Q: How can an antibody grip a surface where charged glutamates, which favor water, lie beside hydrophobic side chains, which favor burial? The target is the cell division protein BolA from Alteromonadaceae, and the binder is an antibody Fv, numbered sequentially along each chain.

Target: MNLDEIKSLLAEAIEHEELTVEHEDNYYLAITIVSPLFEGLRSVKRQQMVYQPLNAMIADGTIHAVKIKAFTAEEWRMHKKLNF

Starting design: VH: QVQLQQSDAELVKPGASVKISCKASGYTFTNWNMHWAKQKPEQGLEWIGYIYPLIGKTKYNEKFKGKATLTADKSSSTAYMQLNSLTSEDSAVYFCKRGRTKHWGQGTTLTVSS VL: DIQMTQSPASLSVSVGETVTITCRASENIDNKLAWYQQKQGKSPQLLVYAASKLGDGVPSRFSGSGSGTQYSLKINSLQSEDFGSYYCQHYKSYPWTFGGGTRLEIK

Backbone model:
């Protein structure tokens, strides 16, 4: 699994302020993305926007499971304040 | 491969309106905010606002509220800026720009003269 | 609104010289600052973002620095293709604002 390729794919697909792609094993990805596009969108829609560029890699088994944390800038600031 | 193609230069009379287009290609139009900027000689660049094409959300610089109206057509991947009640102060080059990235349209020159 | 004060307004310099352009923000912008180069009749081109990160394909003779309210763009060993106008821009909050620009002319 090439995390840099996945990060580049996402970075070119969706406007963002922050993007982190990490793995826990060969098939599990943890994605954190901060984007102005997420304001006014429910979590399900945010998840779909991030998941969609990855569809081909999920379908062919390169990516087995994805955990997506999708924040606005304000939500991220609050998240860091409470969890860092 | 990302391209932002703006409409041609315009020469218009005071009091008229104009609609400048910015056609996007090479990326998913609804996944990026589209920003607009104004540039006059000697006065530099001013940010006008943005539109989020997926949902039509806009944000304007207060200076341009009532002057500029931003819209987007998802089916044609085209953003628009309408400028109303034109005066000589509106003569400038106008740019569209995809989000915070390096991608700018080529610019549209607007000349307002009697 | 955050005001960006850019200096100098113009410079006349020779190829091979080192140039420094500065921007002062009216309040802390947390390194959310970009530098652009603009040639006559062209759109702005990104040089630096996040105060100090070079854009893709930008020559290493360009560098950005600063923090808080004070920022600089440095051009080492100026080349003939570097003449044109330069602008800083903050993206900390809306509205985004630009510096007044620096016109760089080759002597």
């Amino acid at each position: 699994m090439n995390l840099d390729e996945i990060k580049s794919l996402l970075a070119e697909a969706i406007e963002h302020e922050e993007l982190t792609v990490e793995h826990e094993d060969n098939y599990y990805l943890a994605i954190t993305i901060v984007s102005p596009l997420f304001e006014g969108l429910r979590s399900v829609k945010r998840q779909q926007m991030v998941y969609q560029p990855l569809n081909a890699m999920i379908a062919d088994g390169t990516i087995h499971a994805v955990k997506i944390k999708a924040f606005t800038a304000e939500e991220w600031r609050m998240h860091k304040k409470l969890n860092f | 491969q990302v391209q932002l193609q703006q409409s041609d230069a315009e020469l218009v009379k005071p009091g008229a309106s104009v609609k400048i287009s910015c056609k996007a290609s090479g990326y998913t139009f609804t996944n990026w905010n589209m920003h607009w900027a104004k540039q006059k000689p000697e006065q530099g660049l001013e940010w006008i606002g943005y539109i989020y094409p997926l949902i039509g959300k806009t944000k304007y610089n207060e200076k341009f509220k009532g002057k500029a109206t931003l819209t987007a057509d998802k089916s044609s991947s085209t953003a628009y800026m309408q400028l109303n009640s034109l005066t000589s102060e509106d003569s400038a080059v106008y740019f569209c720009k995809r989000g915070r990235t390096k991608h700018w349209g080529q610019g549209t020159t607007l000349t307002v003269s009697s | 609104d955050i005001q960006m004060t850019q200096s100098p307004a113009s410079l006349s310099v020779s190829v091979g010289e080192t140039v420094t352009i500065t921007c002062r923000a009216s309040e802390n912008i947390d390194n959310k600052l970009a530098w652009y180069q603009q040639k006559q009749g062209k759109s702005p081109q990104l040089l630096v973002y996040a105060a100090s990160k070079l854009g893709d394909g930008v020559p290493s003779r360009f560098s950005g620095s600063g923090s808080g309210t004070q920022y600089s763009l440095k051009i080492n060993s100026l080349q003939s293709e570097d003449f044109g106008s330069y602008y800083c821009q903050h993206y900390k909050s809306y509205p985004w604002t630009f510096g007044g620009g620096t016109r760089l002319e080759i002597k």

A: The starting design meets both kinds of chemistry. Heavy-chain N31, W32 and N33 follow the target from E12 to E15, where a helix gives way to a loop. Heavy-chain Y52 rests against target L37, while heavy-chain K57, R98 and R100 form salt bridges with target E39, E12 and E17, respectively. All structures and binding outcomes here are computed predictions, not measurements. Each mutant is built from and compared with the best design so far, called the reference.

Q: Should heavy-chain L54I be considered a downgrade from the starting design?

A: Yes, a predicted downgrade. L54 only grazes target K45 and M49, yet with its isomer the model cannot place the antibody reliably. Such faint contacts do not explain the loss.

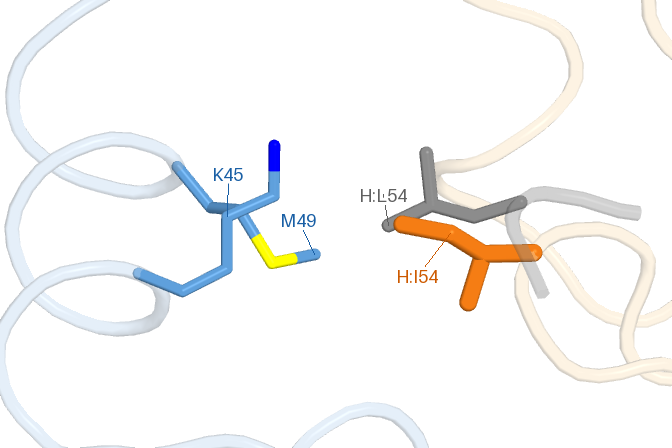
Heavy-chain L54I near target K45 and M49, with the old side chain gray, the new one orange and target residues blue. The close-ups each come from a single predicted structure, whose polar contacts are dashed; the text counts only contacts that most of the models share.

Q: Is heavy-chain N31F expected to increase affinity?

A: Yes, an increase is expected. N31 hydrogen-bonds to the backbone of target A13 and E15 and touches I14. Phenylalanine instead lies against M49 and Q52 on a target helix. Covering that surface with a large nonpolar ring apparently outweighs losing those bonds and the heavy-chain K57 salt bridge. This mutant becomes the reference.

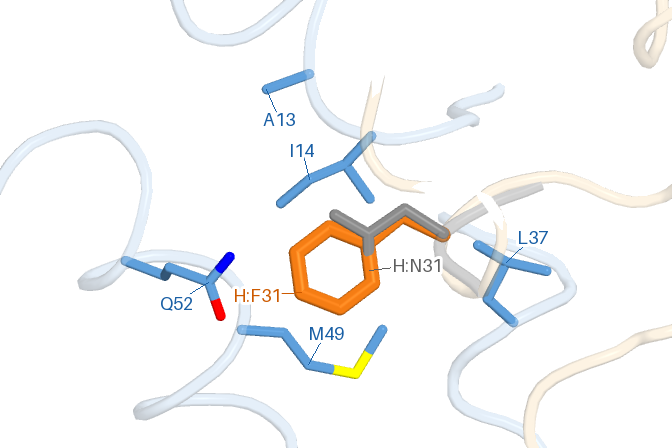
Heavy-chain N31F with target A13, I14, L37, M49 and Q52.

Q: Is heavy-chain R98H enhancing, neutral or detrimental?

A: Strongly detrimental, by prediction. R98 now only brushes target E12, but the mutant has no dependable binding arrangement. Histidine is shorter and mostly uncharged, so weaker attraction to this acidic stretch is a possible cause.

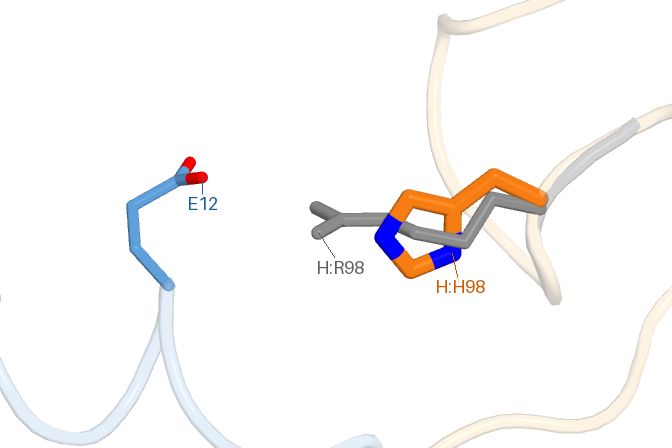
Heavy-chain R98H near target E12, with the mutant overlaid on the reference pose.

Q: Does heavy-chain F31S retain, exceed or fall short of the reference's binding?

A: It is predicted to fall far short. Serine gives up target M49 and Q52, returning to I14 and the backbone bond with E15. Heavy-chain K57 regains its salt bridge to target E39, but these polar contacts seem a poor substitute for the ring.

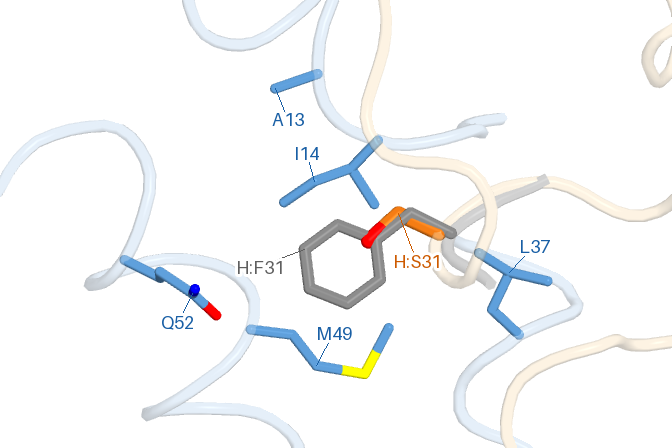
Heavy-chain F31S with target A13, I14, L37, M49 and Q52.

Q: What is the verdict on heavy-chain F31V/L54A: tighter, looser or the same?

A: Much looser in the model. Both original residues lean on target M49, and F31 also meets Q52. With both shortened, the antibody's position becomes uncertain. Lost hydrophobic coverage is plausible, though the two effects cannot be separated.

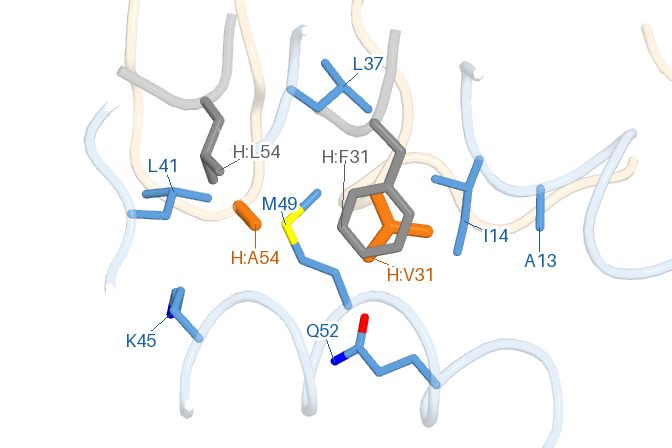
Heavy-chain F31V/L54A with target A13, I14, L37, L41, K45, M49 and Q52.

Q: Does heavy-chain L54G/G99L rate as positive, negative or null for affinity?

A: Most likely very negative, according to the prediction. Glycine removes the side chain touching target M49, while leucine adds nonpolar bulk near target E15, where G99 has no lasting contact. No trustworthy complex emerges, and either mutation could be responsible.

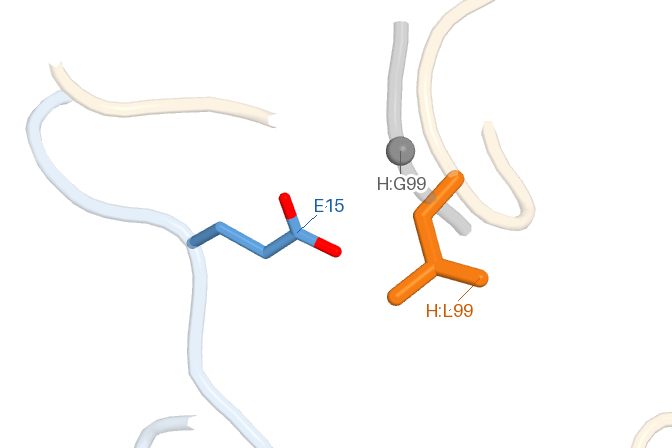
Heavy-chain G99L near target E15, with the mutant overlaid on the reference pose.

Q: Would heavy-chain Y52L/L54I be a downgrade?

A: Yes, a large predicted downgrade. Y52 sits against target L37, and L54 against target M49. Both replacements are hydrophobic, yet the fit becomes unresolved. L54I is also unfavorable alone, so this says little about leucine at 52.

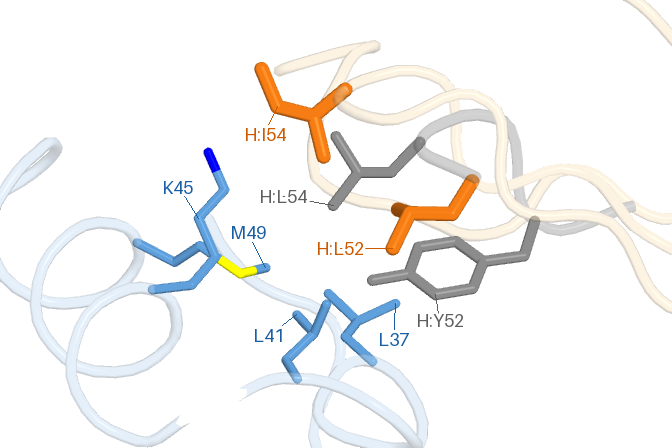
Heavy-chain Y52L/L54I with target L37, L41, K45 and M49.

Q: Should heavy-chain F31S/Y52E/L54R with light-chain P95Q raise affinity?

A: No, a steep decrease is expected. The heavy-chain residues covering target L37, M49 and Q52 all become polar or charged, which probably suits this largely nonpolar patch poorly. Light-chain P95 has no stable target contact to lose. The model offers no credible placement, and F31S is already costly alone.

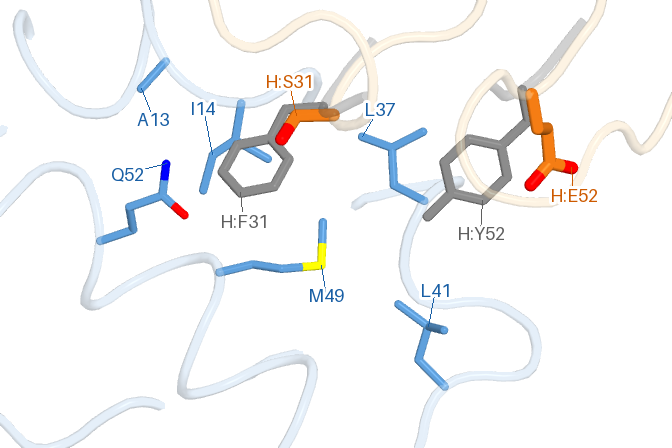
Heavy-chain F31S/Y52E with target A13, I14, L37, L41, M49 and Q52, with the mutant overlaid on the reference pose.

Q: How would you classify heavy-chain T58A/G99R?

A: Enhancing, by prediction. Neither original residue holds the target, and A58 does not either. R99, however, forms salt bridges with target E15 and E17, a natural pairing for a long, positive side chain. It is the likelier contributor, though the mutations arrive together. Both enter the reference.

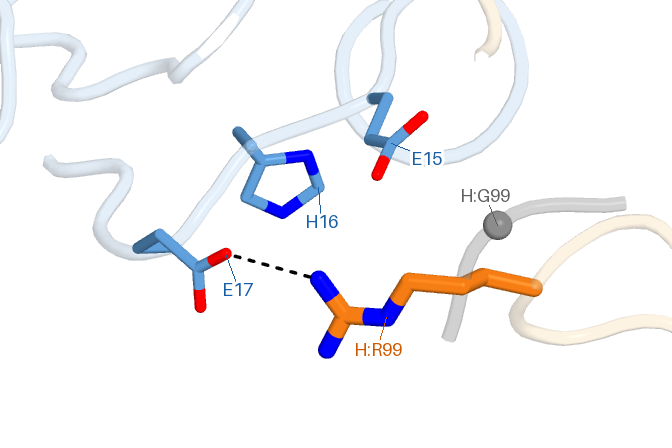
Heavy-chain G99R with target E15, H16 and E17.

Q: Does heavy-chain F31G/R99M match, exceed or fall short of the reference?

A: Its computed binding falls well short. In this reference, F31 contacts target A13, I14, M49 and Q52 and shares a backbone bond with E15. Glycine has only a backbone bond to Q52, and methionine trades the R99 salt bridges for contact with target E12.

The antibody shifts, taking heavy-chain W32 off target A13, I14 and E15 and onto P53. New hydrogen bonds from heavy-chain T30 to target Q52 and heavy-chain Y50 to target E15 apparently do not compensate.

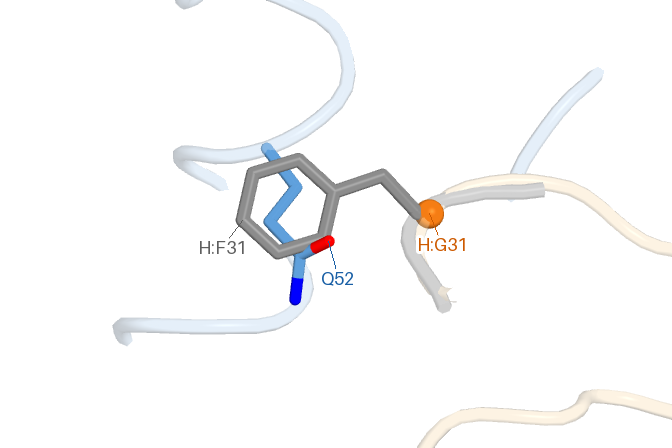
Heavy-chain F31G near target Q52, with the reference binder overlaid on the new pose.

Q: Is heavy-chain F31N/R99G tighter, looser or the same?

A: Predicted to be far looser. Both positions revert to their starting residues. N31 bonds to the backbone of target A13 and E15 but leaves M49 and Q52, while G99 merely skims E15. Heavy-chain W32 also loses its bond to target A13. T58A remains, and it does not sustain the earlier gain without the ring and the charge.

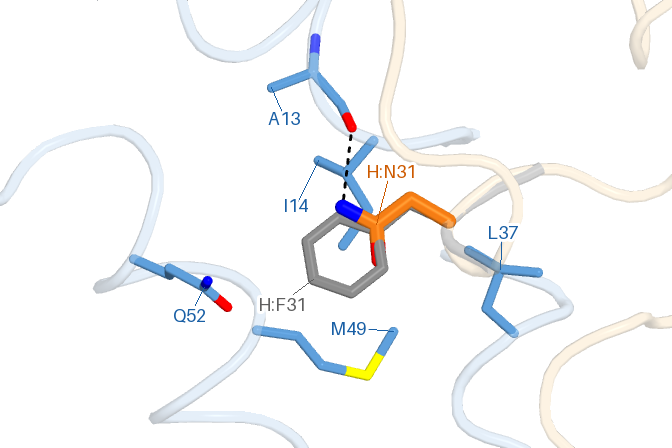
Heavy-chain F31N with target A13, I14, L37, M49 and Q52.

Q: How does heavy-chain N33R/Y52V rate for affinity?

A: Most likely positive, in the model. R33 keeps the backbone bond that N33 makes with target E15, adds a salt bridge to it, and lies along E15 and P36. V52 loses tyrosine's hydrogen bond to target L37 and only just reaches that residue, while heavy-chain L54 gains contact with target L41. The added charge pairing may drive the gain, but neither mutation is isolated. Both carry forward.

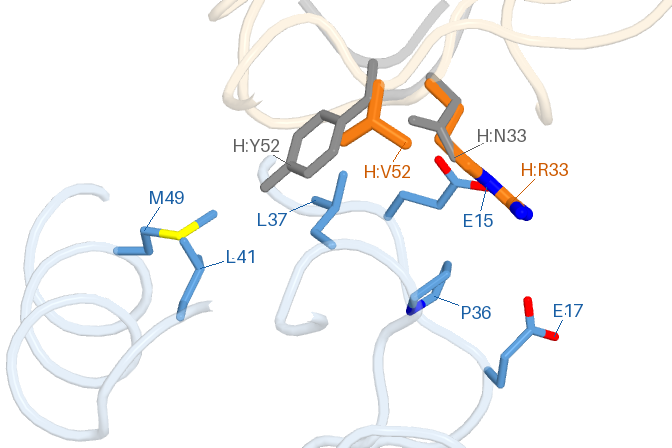
Heavy-chain N33R/Y52V with target E15, E17, P36, L37, L41 and M49.

Q: Does heavy-chain F31I count as a downgrade?

A: Yes, the predicted drop is large. Isoleucine touches target Q52 and P53 but leaves A13, I14, E15 and M49. The antibody moves, and heavy-chain W32 loses its hold on target A13 through E15. Heavy-chain R33 finds the backbone of target A11 and E12, and heavy-chain Y50 bonds to target E15, without making up the difference. Hydrophobicity alone seems insufficient at 31, where the ring's shape probably matters.

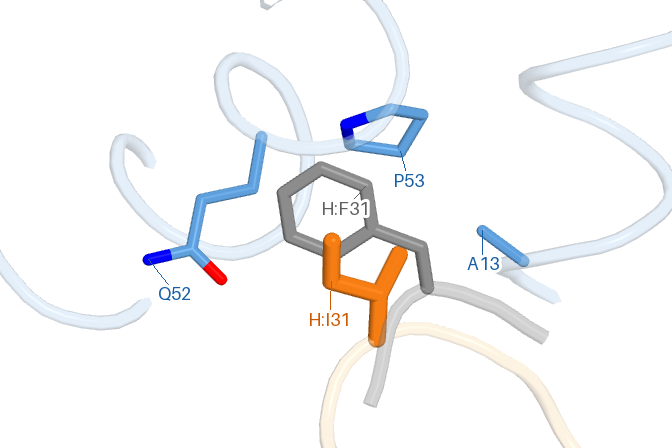
Heavy-chain F31I with target A13, Q52 and P53, with the reference binder overlaid on the new pose.

Q: Is an affinity increase expected from heavy-chain F31M/R99E?

A: No, a large decrease is expected. M31 keeps the backbone bond to target E15 and touches L37 and M49, but leaves A13, I14 and Q52. E99 replaces the salt bridges with a negative charge beside target E15, which should repel it. Heavy-chain K57 recovers target E39, while heavy-chain L54 loses target L41. Methionine's own effect remains unclear.

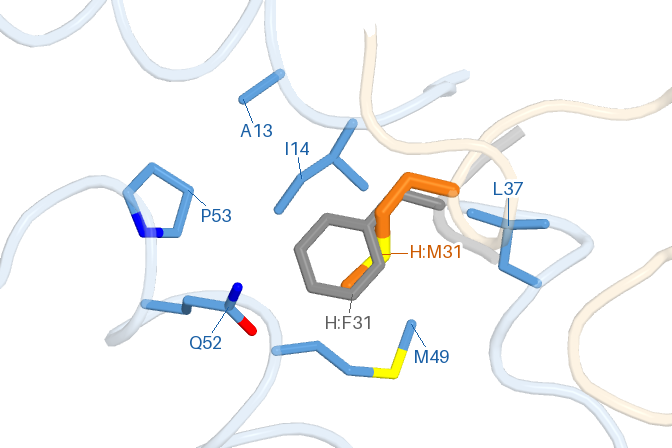
Heavy-chain F31M with target A13, I14, L37, M49, Q52 and P53.

Q: Which class fits heavy-chain T30I/F31W/R99Y/R100A?

A: Severely detrimental, as modelled. T30 has only glancing contact with target L37, as does R100 with A11 and H16, whereas F31 and R99 are closely engaged. The mutant cannot be positioned with confidence. It enlarges the ring and removes positive charge near an acidic loop, so tryptophan cannot be singled out.

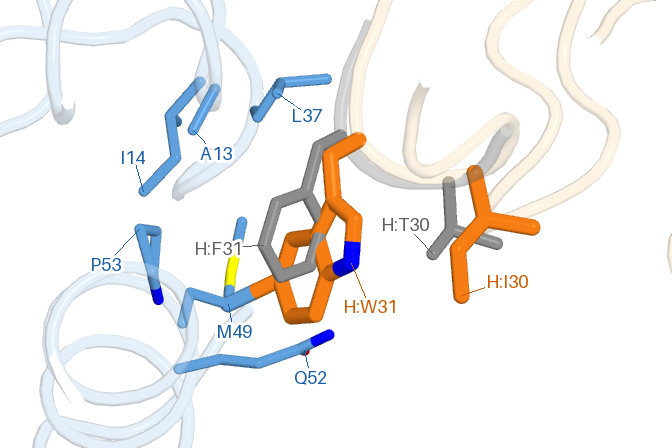
Heavy-chain T30I/F31W with target A13, I14, L37, M49, Q52 and P53.

Q: Does heavy-chain L54V/I55N with light-chain G55A/K92L retain, exceed or fall short of the reference's binding?

A: It is predicted to exceed it. Heavy-chain V54 keeps target L41 and exchanges M49 for L37. Heavy-chain I55 hardly reaches target E39 and L41, whereas asparagine's amide hydrogen-bonds to the E39 backbone. Heavy-chain T28 gains a bond to target Q52, and heavy-chain F31 extends to target P53.

Neither light-chain position has persistent target contact before or after. The contacts point toward the heavy-chain pair, but no mutation can take individual credit. All four join the reference.

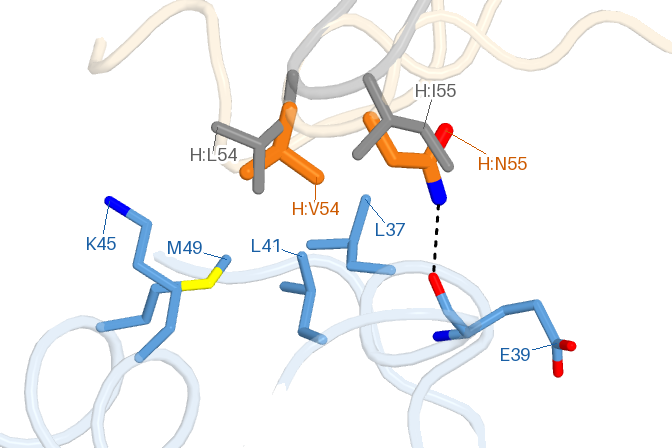
Heavy-chain L54V/I55N with target L37, E39, L41, K45 and M49.

Q: And the verdict on heavy-chain V54A?

A: Much looser, by prediction. Valine nestles against target L37 and L41, while alanine keeps no regular contact, presumably because it is too short. Heavy-chain R99 gains a salt bridge to target E17, but that does not offset the loss.

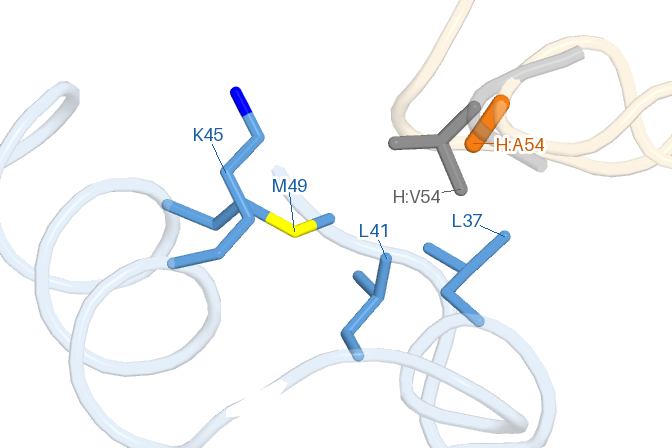
Heavy-chain V54A with target L37, L41, K45 and M49.

Q: Which design is best overall?

A: The reference carrying heavy-chain N31F/N33R/Y52V/L54V/I55N/T58A/G99R and light-chain G55A/K92L. Its interface is modelled with confidence, and its predicted binding is far better than the starting design's.

Final design: VH: QVQLQQSDAELVKPGASVKISCKASGYTFTFWRMHWAKQKPEQGLEWIGYIVPVNGKAKYNEKFKGKATLTADKSSSTAYMQLNSLTSEDSAVYFCKRRRTKHWGQGTTLTVSS VL: DIQMTQSPASLSVSVGETVTITCRASENIDNKLAWYQQKQGKSPQLLVYAASKLADGVPSRFSGSGSGTQYSLKINSLQSEDFGSYYCQHYLSYPWTFGGGTRLEIK

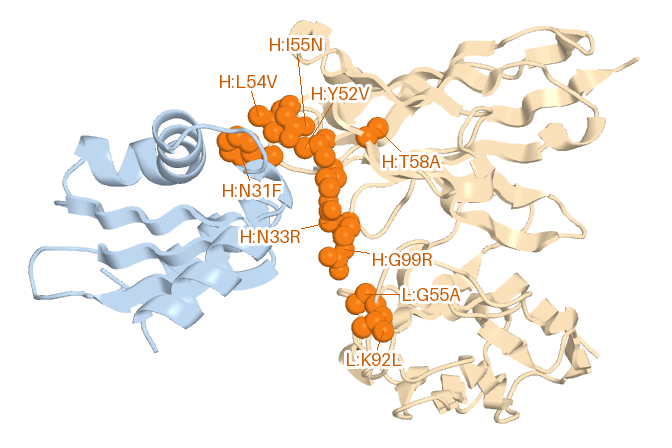
The whole final complex, with the target pale blue, the binder pale orange and side chains that differ from the start as orange spheres.

Q: What does this target want from a binder?

A: The predictions favor phenylalanine at heavy-chain 31, spanning target A13 and I14 on one side and M49, Q52 and P53 on the other. Beside it, heavy-chain W32 covers target E12 through E15, and backbone hydrogen bonds secure that stretch.

Near the acidic loop, they favor arginine. Heavy-chain R33 pairs with target E15, and heavy-chain R100 bonds to the backbone of target A11. The best design also keeps heavy-chain R98 and R99, although neither holds a steady salt bridge in the final model.

Target L37 and L41 suit compact hydrophobic side chains, here heavy-chain V52 and V54. Around them, polar groups complete the interface, with heavy-chain N55 bonding to the backbone of target E39 and heavy-chain T28 to target Q52.

The predictions argue against small, polar or branched aliphatic replacements at heavy-chain 31, alanine or isoleucine at 54, and histidine at 98. Removing or reversing the charge at heavy-chain 99 also looks unfavorable, though that evidence comes only from combined mutations.